# A nanobody interface on a DUF4160 domain protein

The nanobody covered a patch of the DUF4160 domain-containing protein from a Burkholderiales bacterium where a β-strand runs beside a helix. Nonpolar side chains lined this patch, with arginines on one border and aspartates on another.

Target sequence: MPALFHVGRYRIVIYLNDHGPAHVHAIGPDGYARFALGRSQDDVALMEVEGISRASLRRIAAAIIDRHDECSAAWRMFHGDPFASRKDR

Starting nanobody sequence: EVQLQASGGGFVQPGGSLRLSCAASGYTDGIYAMGWFRQAPGKEREFVSAIDLLINDRTYYADSVKGRFTISRDNSKNTVYLQMNSLRAEDTATYYCAPVNVYKPYEVGGGYDYWGQGTQVTVSS

Co-folded model of the target and the binder:
Amino acid sequence: MPALFHVGRYRIVIYLNDHGPAHVHAIGPDGYARFALGRSQDDVALMEVEGISRASLRRIAAAIIDRHDECSAAWRMFHGDPFASRKDR
Amino acid sequence: EVQLQASGGGFVQPGGSLRLSCAASGYTDGIYAMGWFRQAPGKEREFVSAIDLLINDRTYYADSVKGRFTISRDNSKNTVYLQMNSLRAEDTATYYCAPVNVYKPYEVGGGYDYWGQGTQVTVSS
Repeated sequence: MPALFHVGRYRIVIYLNDHGPAHVHAIGPDGYARFALGRSQDDVALMEVEGISRASLRRIAAAIIDRHDECSAAWRMFHGDPFASRKDR
Repeated sequence: EVQLQASGGGFVQPGGSLRLSCAASGYTDGIYAMGWFRQAPGKEREFVSAIDLLINDRTYYADSVKGRFTISRDNSKNTVYLQMNSLRAEDTATYYCAPVNVYKPYEVGGGYDYWGQGTQVTVSS
């Protein structure tokens, strides 16, 4: 799926088939990670990692925090508002 | 390989305080959060508290300890503490520290190989 943006060699993406808490994937040559978005920049947290170094994880997380509104808007576009009462779906 | 050492347990009266320590040694590059768990005899191990060590120092608490326990880290990043105040008889347990995933705090991030002997906390009048 198309990347929201890049952090170095990592693509930041949202998959159409995902469910659960709002999150983004970071995908690169050495592995992948998933980051929960939460309600605000302060809520960004690592959910899962394979192969990516601590230093790269911090750089990726900083970019996701910086672009939290962008990531959250993209999630809402594909999956709806994760914090609103469900009215459909 | 990472080695985790929980310490600081003891005997206290109800309403007392204790401070537990979890020291990590060895390879810690893959540790992104640390958690405290406890197990009383005849009960399953339960989550107590966690702290994010990767992105920020965000803390998490089980409802049963919120407001009484405080998790923290020292600036060296190799030691995590659990300050336990207003202790009650139901806090009596063996306390363990382990790496965690803060989105699944009841699942130990590297598996059960990180469990040590724990440290005993006994709250009795």

All structures and binding outcomes here were predicted, and none was checked by experiment. Residues are numbered sequentially along each chain, not by an antibody convention.

In the starting model, the binder's Tyr32 (CDR1), Leu54 and Ile55 (CDR2) lay against the target's strand and helix. Its Arg58 (CDR2) paired with target Asp43, while Asn101 and Tyr103 (CDR3) met target Met47. Every substitution below was made in the binder, and each mutant was compared with the parent sequence, meaning the best design up to that point.

## CDR3 and the aromatic residue of CDR1

Computed binding went up with Lys104Arg and Gly109Ser, both in CDR3. Neither position held a steady contact before or after, although binder Leu54 gained packing against target Arg58. Any effect was probably indirect and could not be assigned to either substitution. This mutant became the parent sequence.

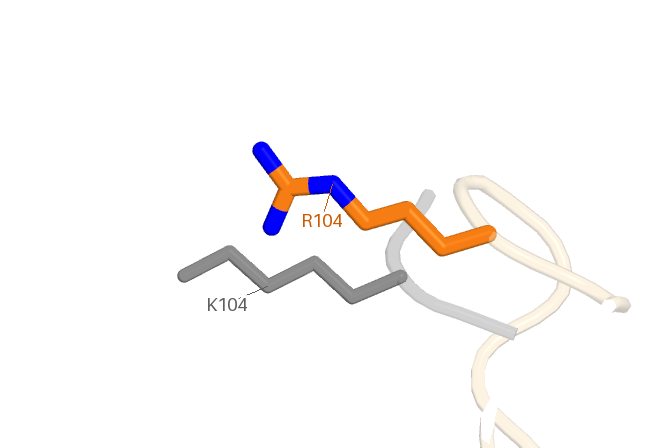
Lys104Arg, with no target residue near enough to draw; close-ups show old side chains in gray, new ones in orange and target residues in blue. The close-ups each come from a single predicted structure, whose polar contacts are dashed; only those that persist from model to model count as bonds in the text.

Tyr32Pro, in CDR1, was predicted to be severely damaging. The tyrosine had rested on target Leu46, Val49 and Leu57, and the mutant could not be placed on the target with confidence. Proline offers much less surface and restricts the backbone, so it probably could not cover this nonpolar patch.

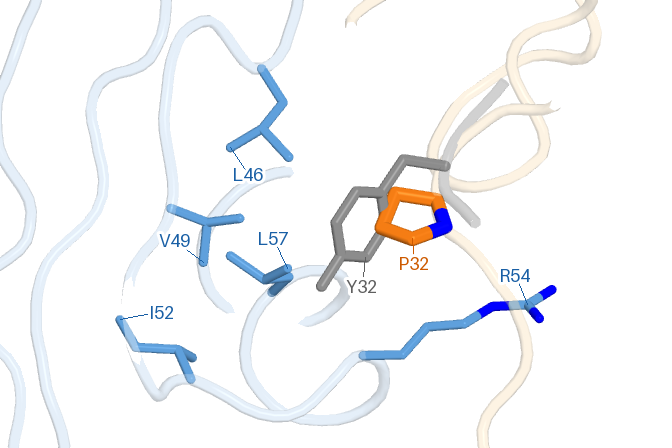
Tyr32Pro beside target Leu46, Val49, Ile52, Arg54 and Leu57.

The mutant combining Tyr32Phe with Arg58Trp was a far poorer predicted binder and had no reliable docked arrangement. Phenylalanine kept the ring but lacked the hydroxyl. Tryptophan removed a charge that had formed a salt bridge with target Asp43, from a residue that also hydrogen-bonded to the backbone of target Asp42. Either change could have been responsible.

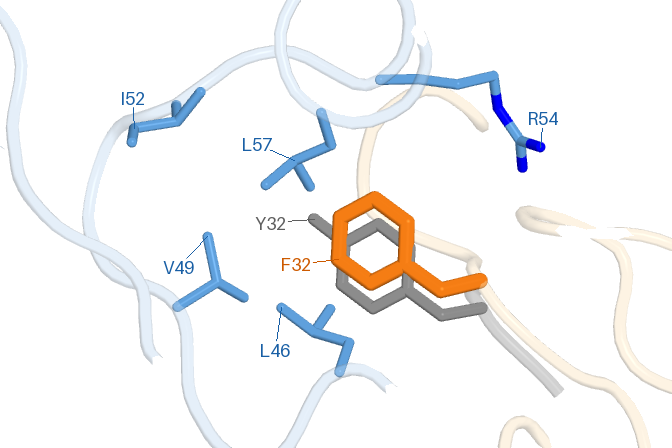
Tyr32Phe with target Leu46, Val49, Ile52, Arg54 and Leu57.

## The helix face and the neighboring strand

With Asp29Val in CDR1 and Leu54Phe in CDR2, computed binding went down sharply and the placement became uncertain. Asp29 had made a backbone hydrogen bond to target Arg54. Binder Leu54 had nestled among target Leu46, Arg54, Leu57 and Arg58, where a rigid ring may have been too bulky, although the pair did not isolate that effect.

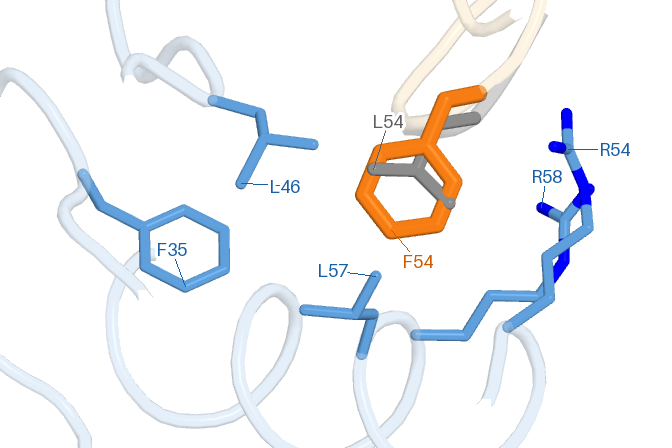
Leu54Phe among target Phe35, Leu46, Arg54, Leu57 and Arg58.

The mutant carrying Arg58His and Tyr103Leu was predicted to bind worse. Histidine, shorter and mostly uncharged, only grazed target Asp43, losing the salt bridge and the bond to the target's Asp42 backbone. Leucine touched target Ala45 and Met47, whereas tyrosine had reached Pro21, Ala36 and Met47. The lost charge pairing was a plausible cause, but both sites had changed.

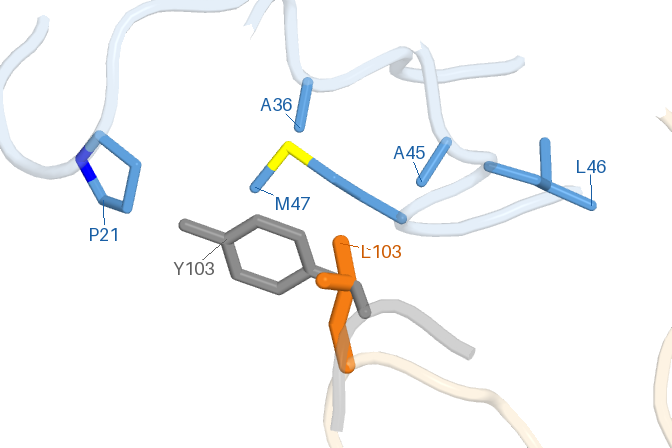
Tyr103Leu near target Pro21, Ala36, Ala45, Leu46 and Met47.

Pairing Val102Pro with Tyr103Leu in CDR3 was predicted to be highly damaging. Val102 had only brushed target Ala45, yet no dependable complex emerged. Since leucine at 103 had allowed docking in the previous mutant, suspicion fell on the proline, which may have distorted the loop beside the target strand.

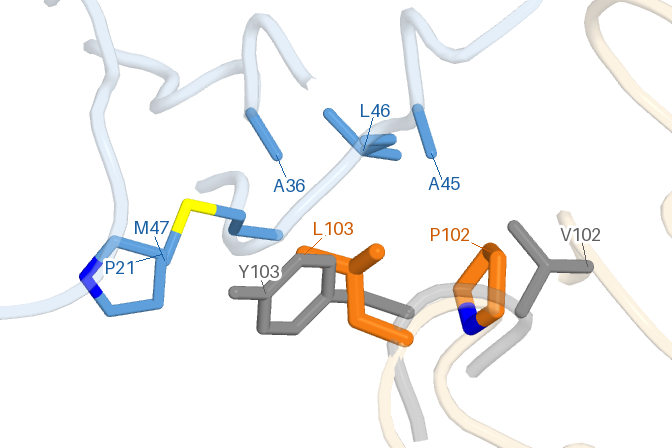
Val102Pro and Tyr103Leu beside target Pro21, Ala36, Ala45, Leu46 and Met47.

## The loops around target Arg54

Asp29Trp gave a poorer predicted binder. Tryptophan made no lasting contact, and the backbone hydrogen bonds from binder positions 29 and 53 to target Arg54 disappeared. Binder Ile55 and Arg58 also lost some packing, despite new contacts from Tyr32 to target Arg54 and from binder Arg58 to the target's Val44 backbone. A small acidic residue probably suited the nearby positive charge better.

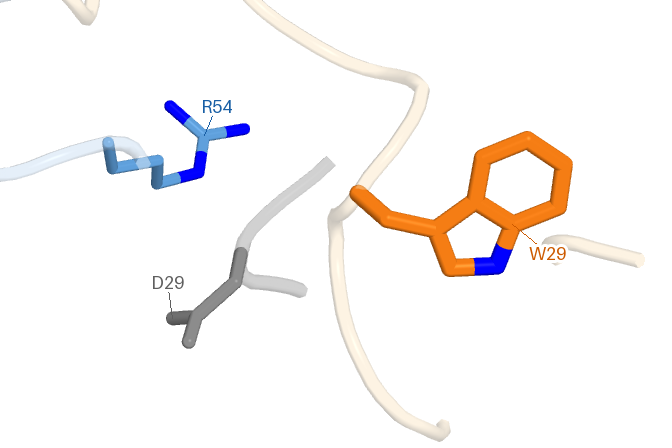
Asp29Trp next to target Arg54.

Computed binding also went down with Leu53Ser in CDR2. Leucine's backbone had hydrogen-bonded to target Arg54 and Arg58, and serine kept only the latter bond. Binder Ile55 lost contact with target Ala45, while binder Arg58 gained packing on target Asp42. The leucine side chain may have helped hold the loop in shape.

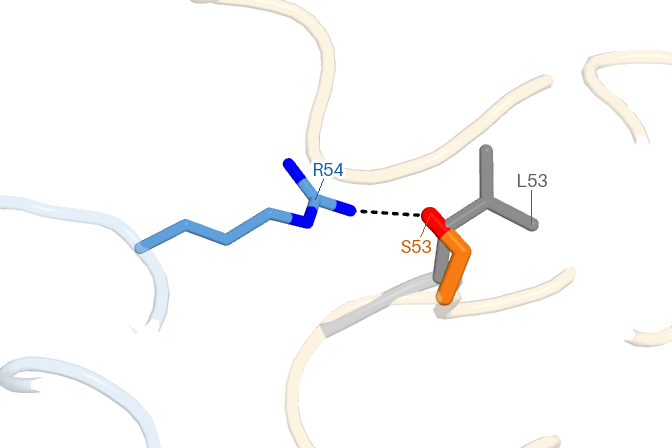
Leu53Ser next to target Arg54.

Asp29Thr with Ile31Glu, both in CDR1, was predicted to bind far worse. Glu31 retained isoleucine's backbone bond to target Arg54 but formed no salt bridge, and Thr29 lost its contact. Binder Leu54 no longer packed on target Arg58, nor binder Arg58 on target Asp43. Moving the negative charge along the loop apparently did not reproduce the original arrangement.

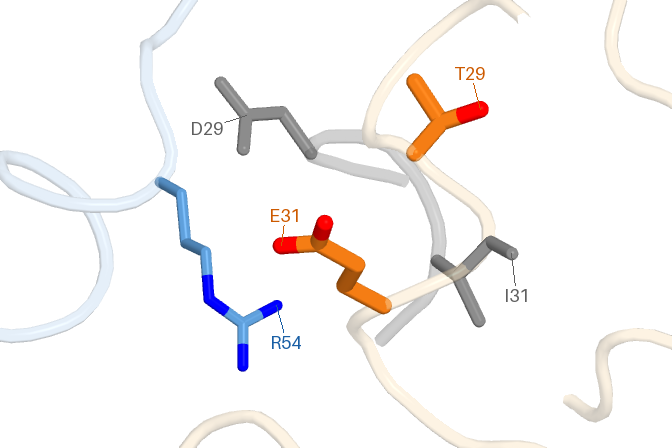
Asp29Thr and Ile31Glu beside target Arg54.

## CDR2 and CDR3 along the target strand

Leu54Lys together with Tyr103Val made a much poorer predicted binder, with no trustworthy position on the target. Lysine put a positive charge where leucine had met nonpolar side chains and two target arginines, a likely mismatch. Valine also shortened the side chain that had reached target Pro21, Ala36 and Met47, so the cause was not isolated.

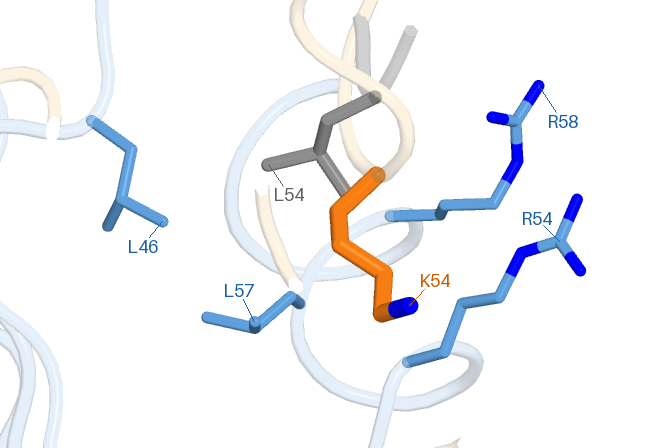
Leu54Lys facing target Leu46, Arg54, Leu57 and Arg58.

Asp113Ala, in CDR3, was predicted to be tolerated, leaving the outcome about the same. Neither side chain engaged the target steadily, so this charge seemed to matter little. The parent sequence was retained.

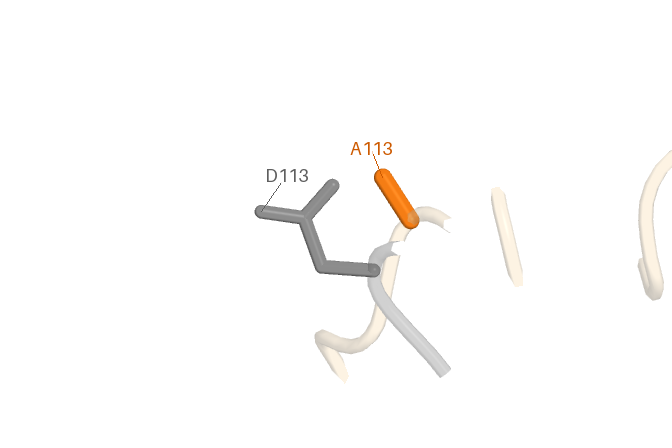
Asp113Ala, with no target residue close enough to draw.

Computed binding went down steeply for Tyr32Phe with Ile55Asn, and the complex could not be modelled confidently. Ile55 had packed on target Phe35, Val44, Ala45 and Ala61, a nonpolar setting ill suited to an amide. However, Tyr32Phe had appeared in an earlier mutant with a similar outcome, so the missing hydroxyl could also have mattered.

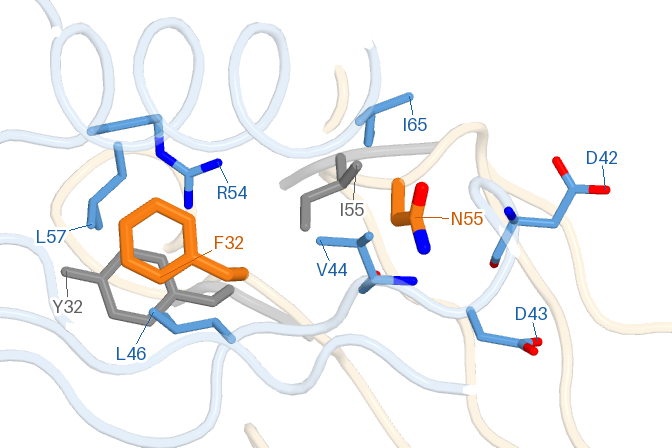
Tyr32Phe and Ile55Asn, laid onto the earlier design's pose, with target Asp42, Asp43, Val44, Leu46, Arg54, Leu57 and Ile65.

Arg58Lys with Tyr103Gly was predicted to be advantageous. Lysine kept the salt bridge to target Asp43, though not arginine's other contacts. Glycine gave up the ring's packing, but its backbone now hydrogen-bonded to that of target Leu46. Binder Asn101 gained packing on target Met47 and Tyr32 on target Arg54, while binder Arg104 approached the like-charged target Arg34.

Removing the ring may have let CDR3 settle against the strand, although neither substitution was tested alone. Both were carried into the new parent sequence.

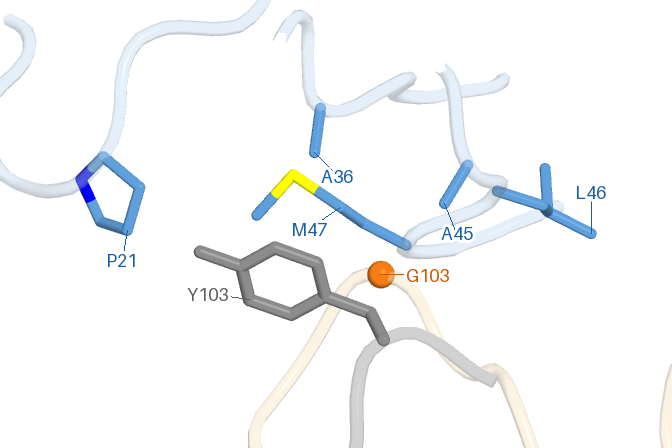
Tyr103Gly beside target Pro21, Ala36, Ala45, Leu46 and Met47.

## The nonpolar patch and the surrounding loops

The mutant with Thr28Gly in CDR1 and Leu54Tyr was predicted to bind much worse and had no credible docked position. Thr28 had scarcely met target Arg54, whereas binder Leu54 had packed on target Leu46, Leu57 and Arg58. As with phenylalanine, crowding by a ring was plausible, though glycine may also have loosened CDR1.

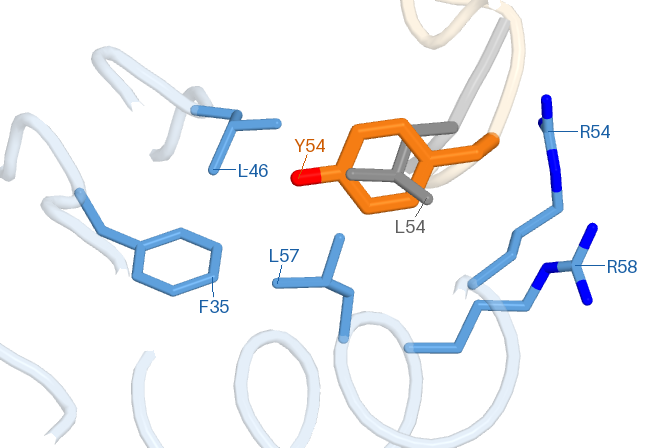
Leu54Tyr among target Phe35, Leu46, Arg54, Leu57 and Arg58.

Tyr32Lys sent computed binding far down, leaving the placement unresolved. A flexible, charged chain replaced the ring that had covered target Leu46, Val49, Arg54 and Leu57. It probably packed less well and may have been repelled by the arginine.

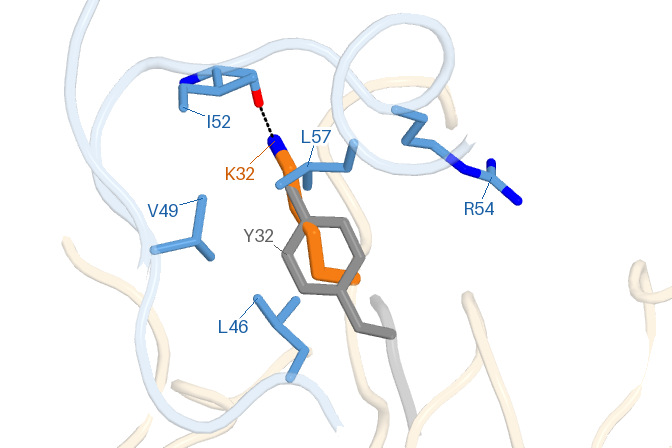
Tyr32Lys facing target Leu46, Val49, Ile52, Arg54 and Leu57.

Tyr32Met with Val102Tyr was likewise predicted to be very damaging, and no convincing complex formed in the model. Methionine was nonpolar but lacked tyrosine's flat ring and hydroxyl. The new Tyr102 added bulk where valine had only skimmed target Ala45 and Leu46. Either could have upset the fit.

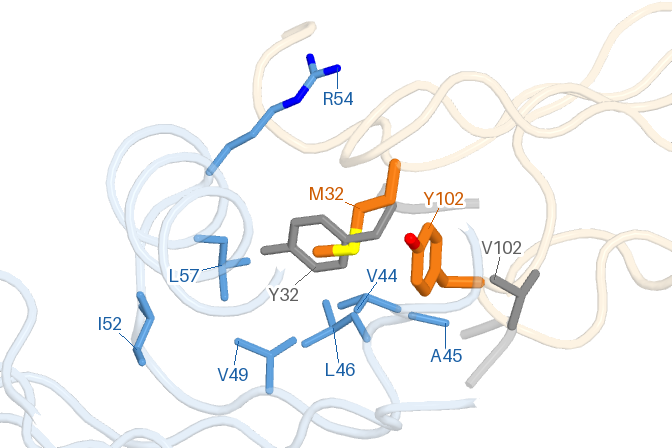
Tyr32Met and Val102Tyr with target Val44, Ala45, Leu46, Val49, Ile52, Arg54 and Leu57.

Ala33Gly, in CDR1, produced a better predicted binder and became the parent sequence. Neither residue touched the target steadily, and binder Ile55 lost its packing on target Phe35, so the contacts did not explain the gain. Extra backbone freedom next to Tyr32 was one possibility.

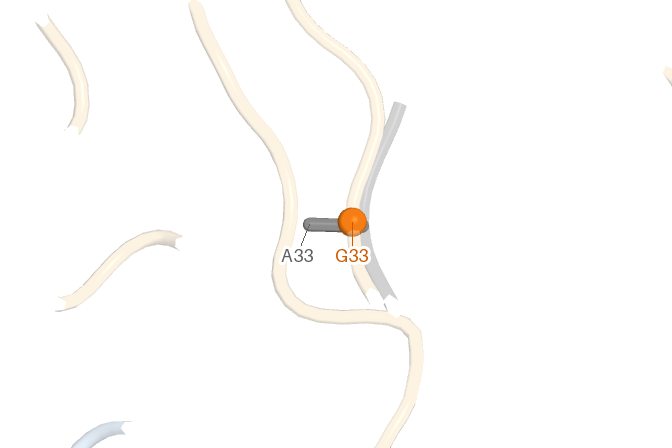
Ala33Gly, with no target residue near enough to show.

Tyr112Glu with Asp113Ala, in CDR3, left computed binding essentially unchanged. Neither position made a stable contact before or after, which suggested that this stretch contributed little to the interface. These substitutions were not kept.

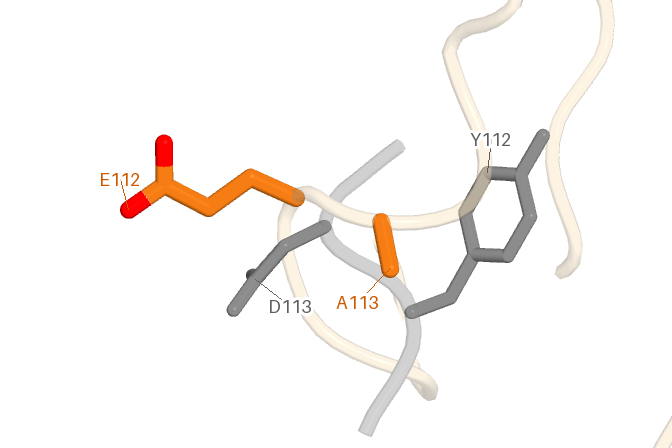
Tyr112Glu and Asp113Ala, with the old binder laid onto the new pose and no target residue close enough to draw.

## The interface as a whole

The best design carried Ala33Gly, Arg58Lys, Tyr103Gly, Lys104Arg and Gly109Ser. It was predicted to bind far better than the starting nanobody, and its interface was modelled with confidence.

Final nanobody sequence: EVQLQASGGGFVQPGGSLRLSCAASGYTDGIYGMGWFRQAPGKEREFVSAIDLLINDKTYYADSVKGRFTISRDNSKNTVYLQMNSLRAEDTATYYCAPVNVGRPYEVSGGYDYWGQGTQVTVSS

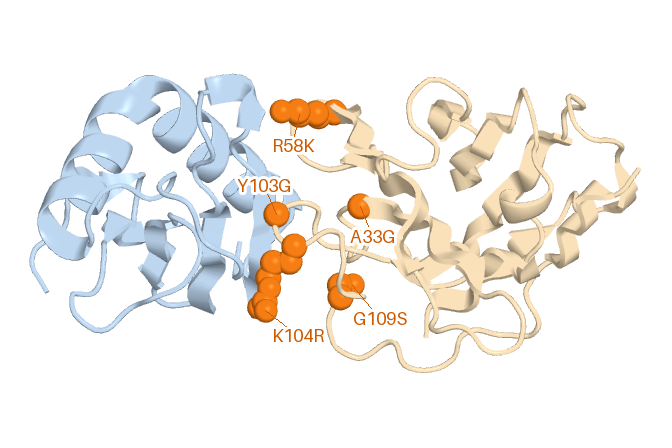
The final complex, with the target in pale blue, the binder in pale orange and side chains that differ from the start as orange spheres.

The predictions favored a nonpolar core, with binder Tyr32 over target Leu46, Val49 and Leu57, binder Leu54 against target Leu46, Leu57 and Arg58, and binder Ile55 on target Val44 and Ala61. Every mutant altering these positions fared far worse, although only Tyr32 was substituted alone.

Around that core, they favored Asp29, which in the final model formed a salt bridge with target Arg54, and Leu53, whose backbone bonded to the same arginine, as did that of Ile31. Binder position 58 did best with a positive side chain reaching target Asp43. In CDR3, Asn101 and Gly103 hydrogen-bonded to the target backbone at Met47 and Leu46, respectively. Glycine was also preferred at binder position 33, while 112 and 113 tolerated the changes tried.

The predictions argued against proline or lysine at binder position 32, tryptophan at 29 and serine at 53. On weaker evidence from paired substitutions, they also disfavored rings or positive charge at 54, a polar residue at 55, loss of the charge at 58, and proline or tyrosine at 102.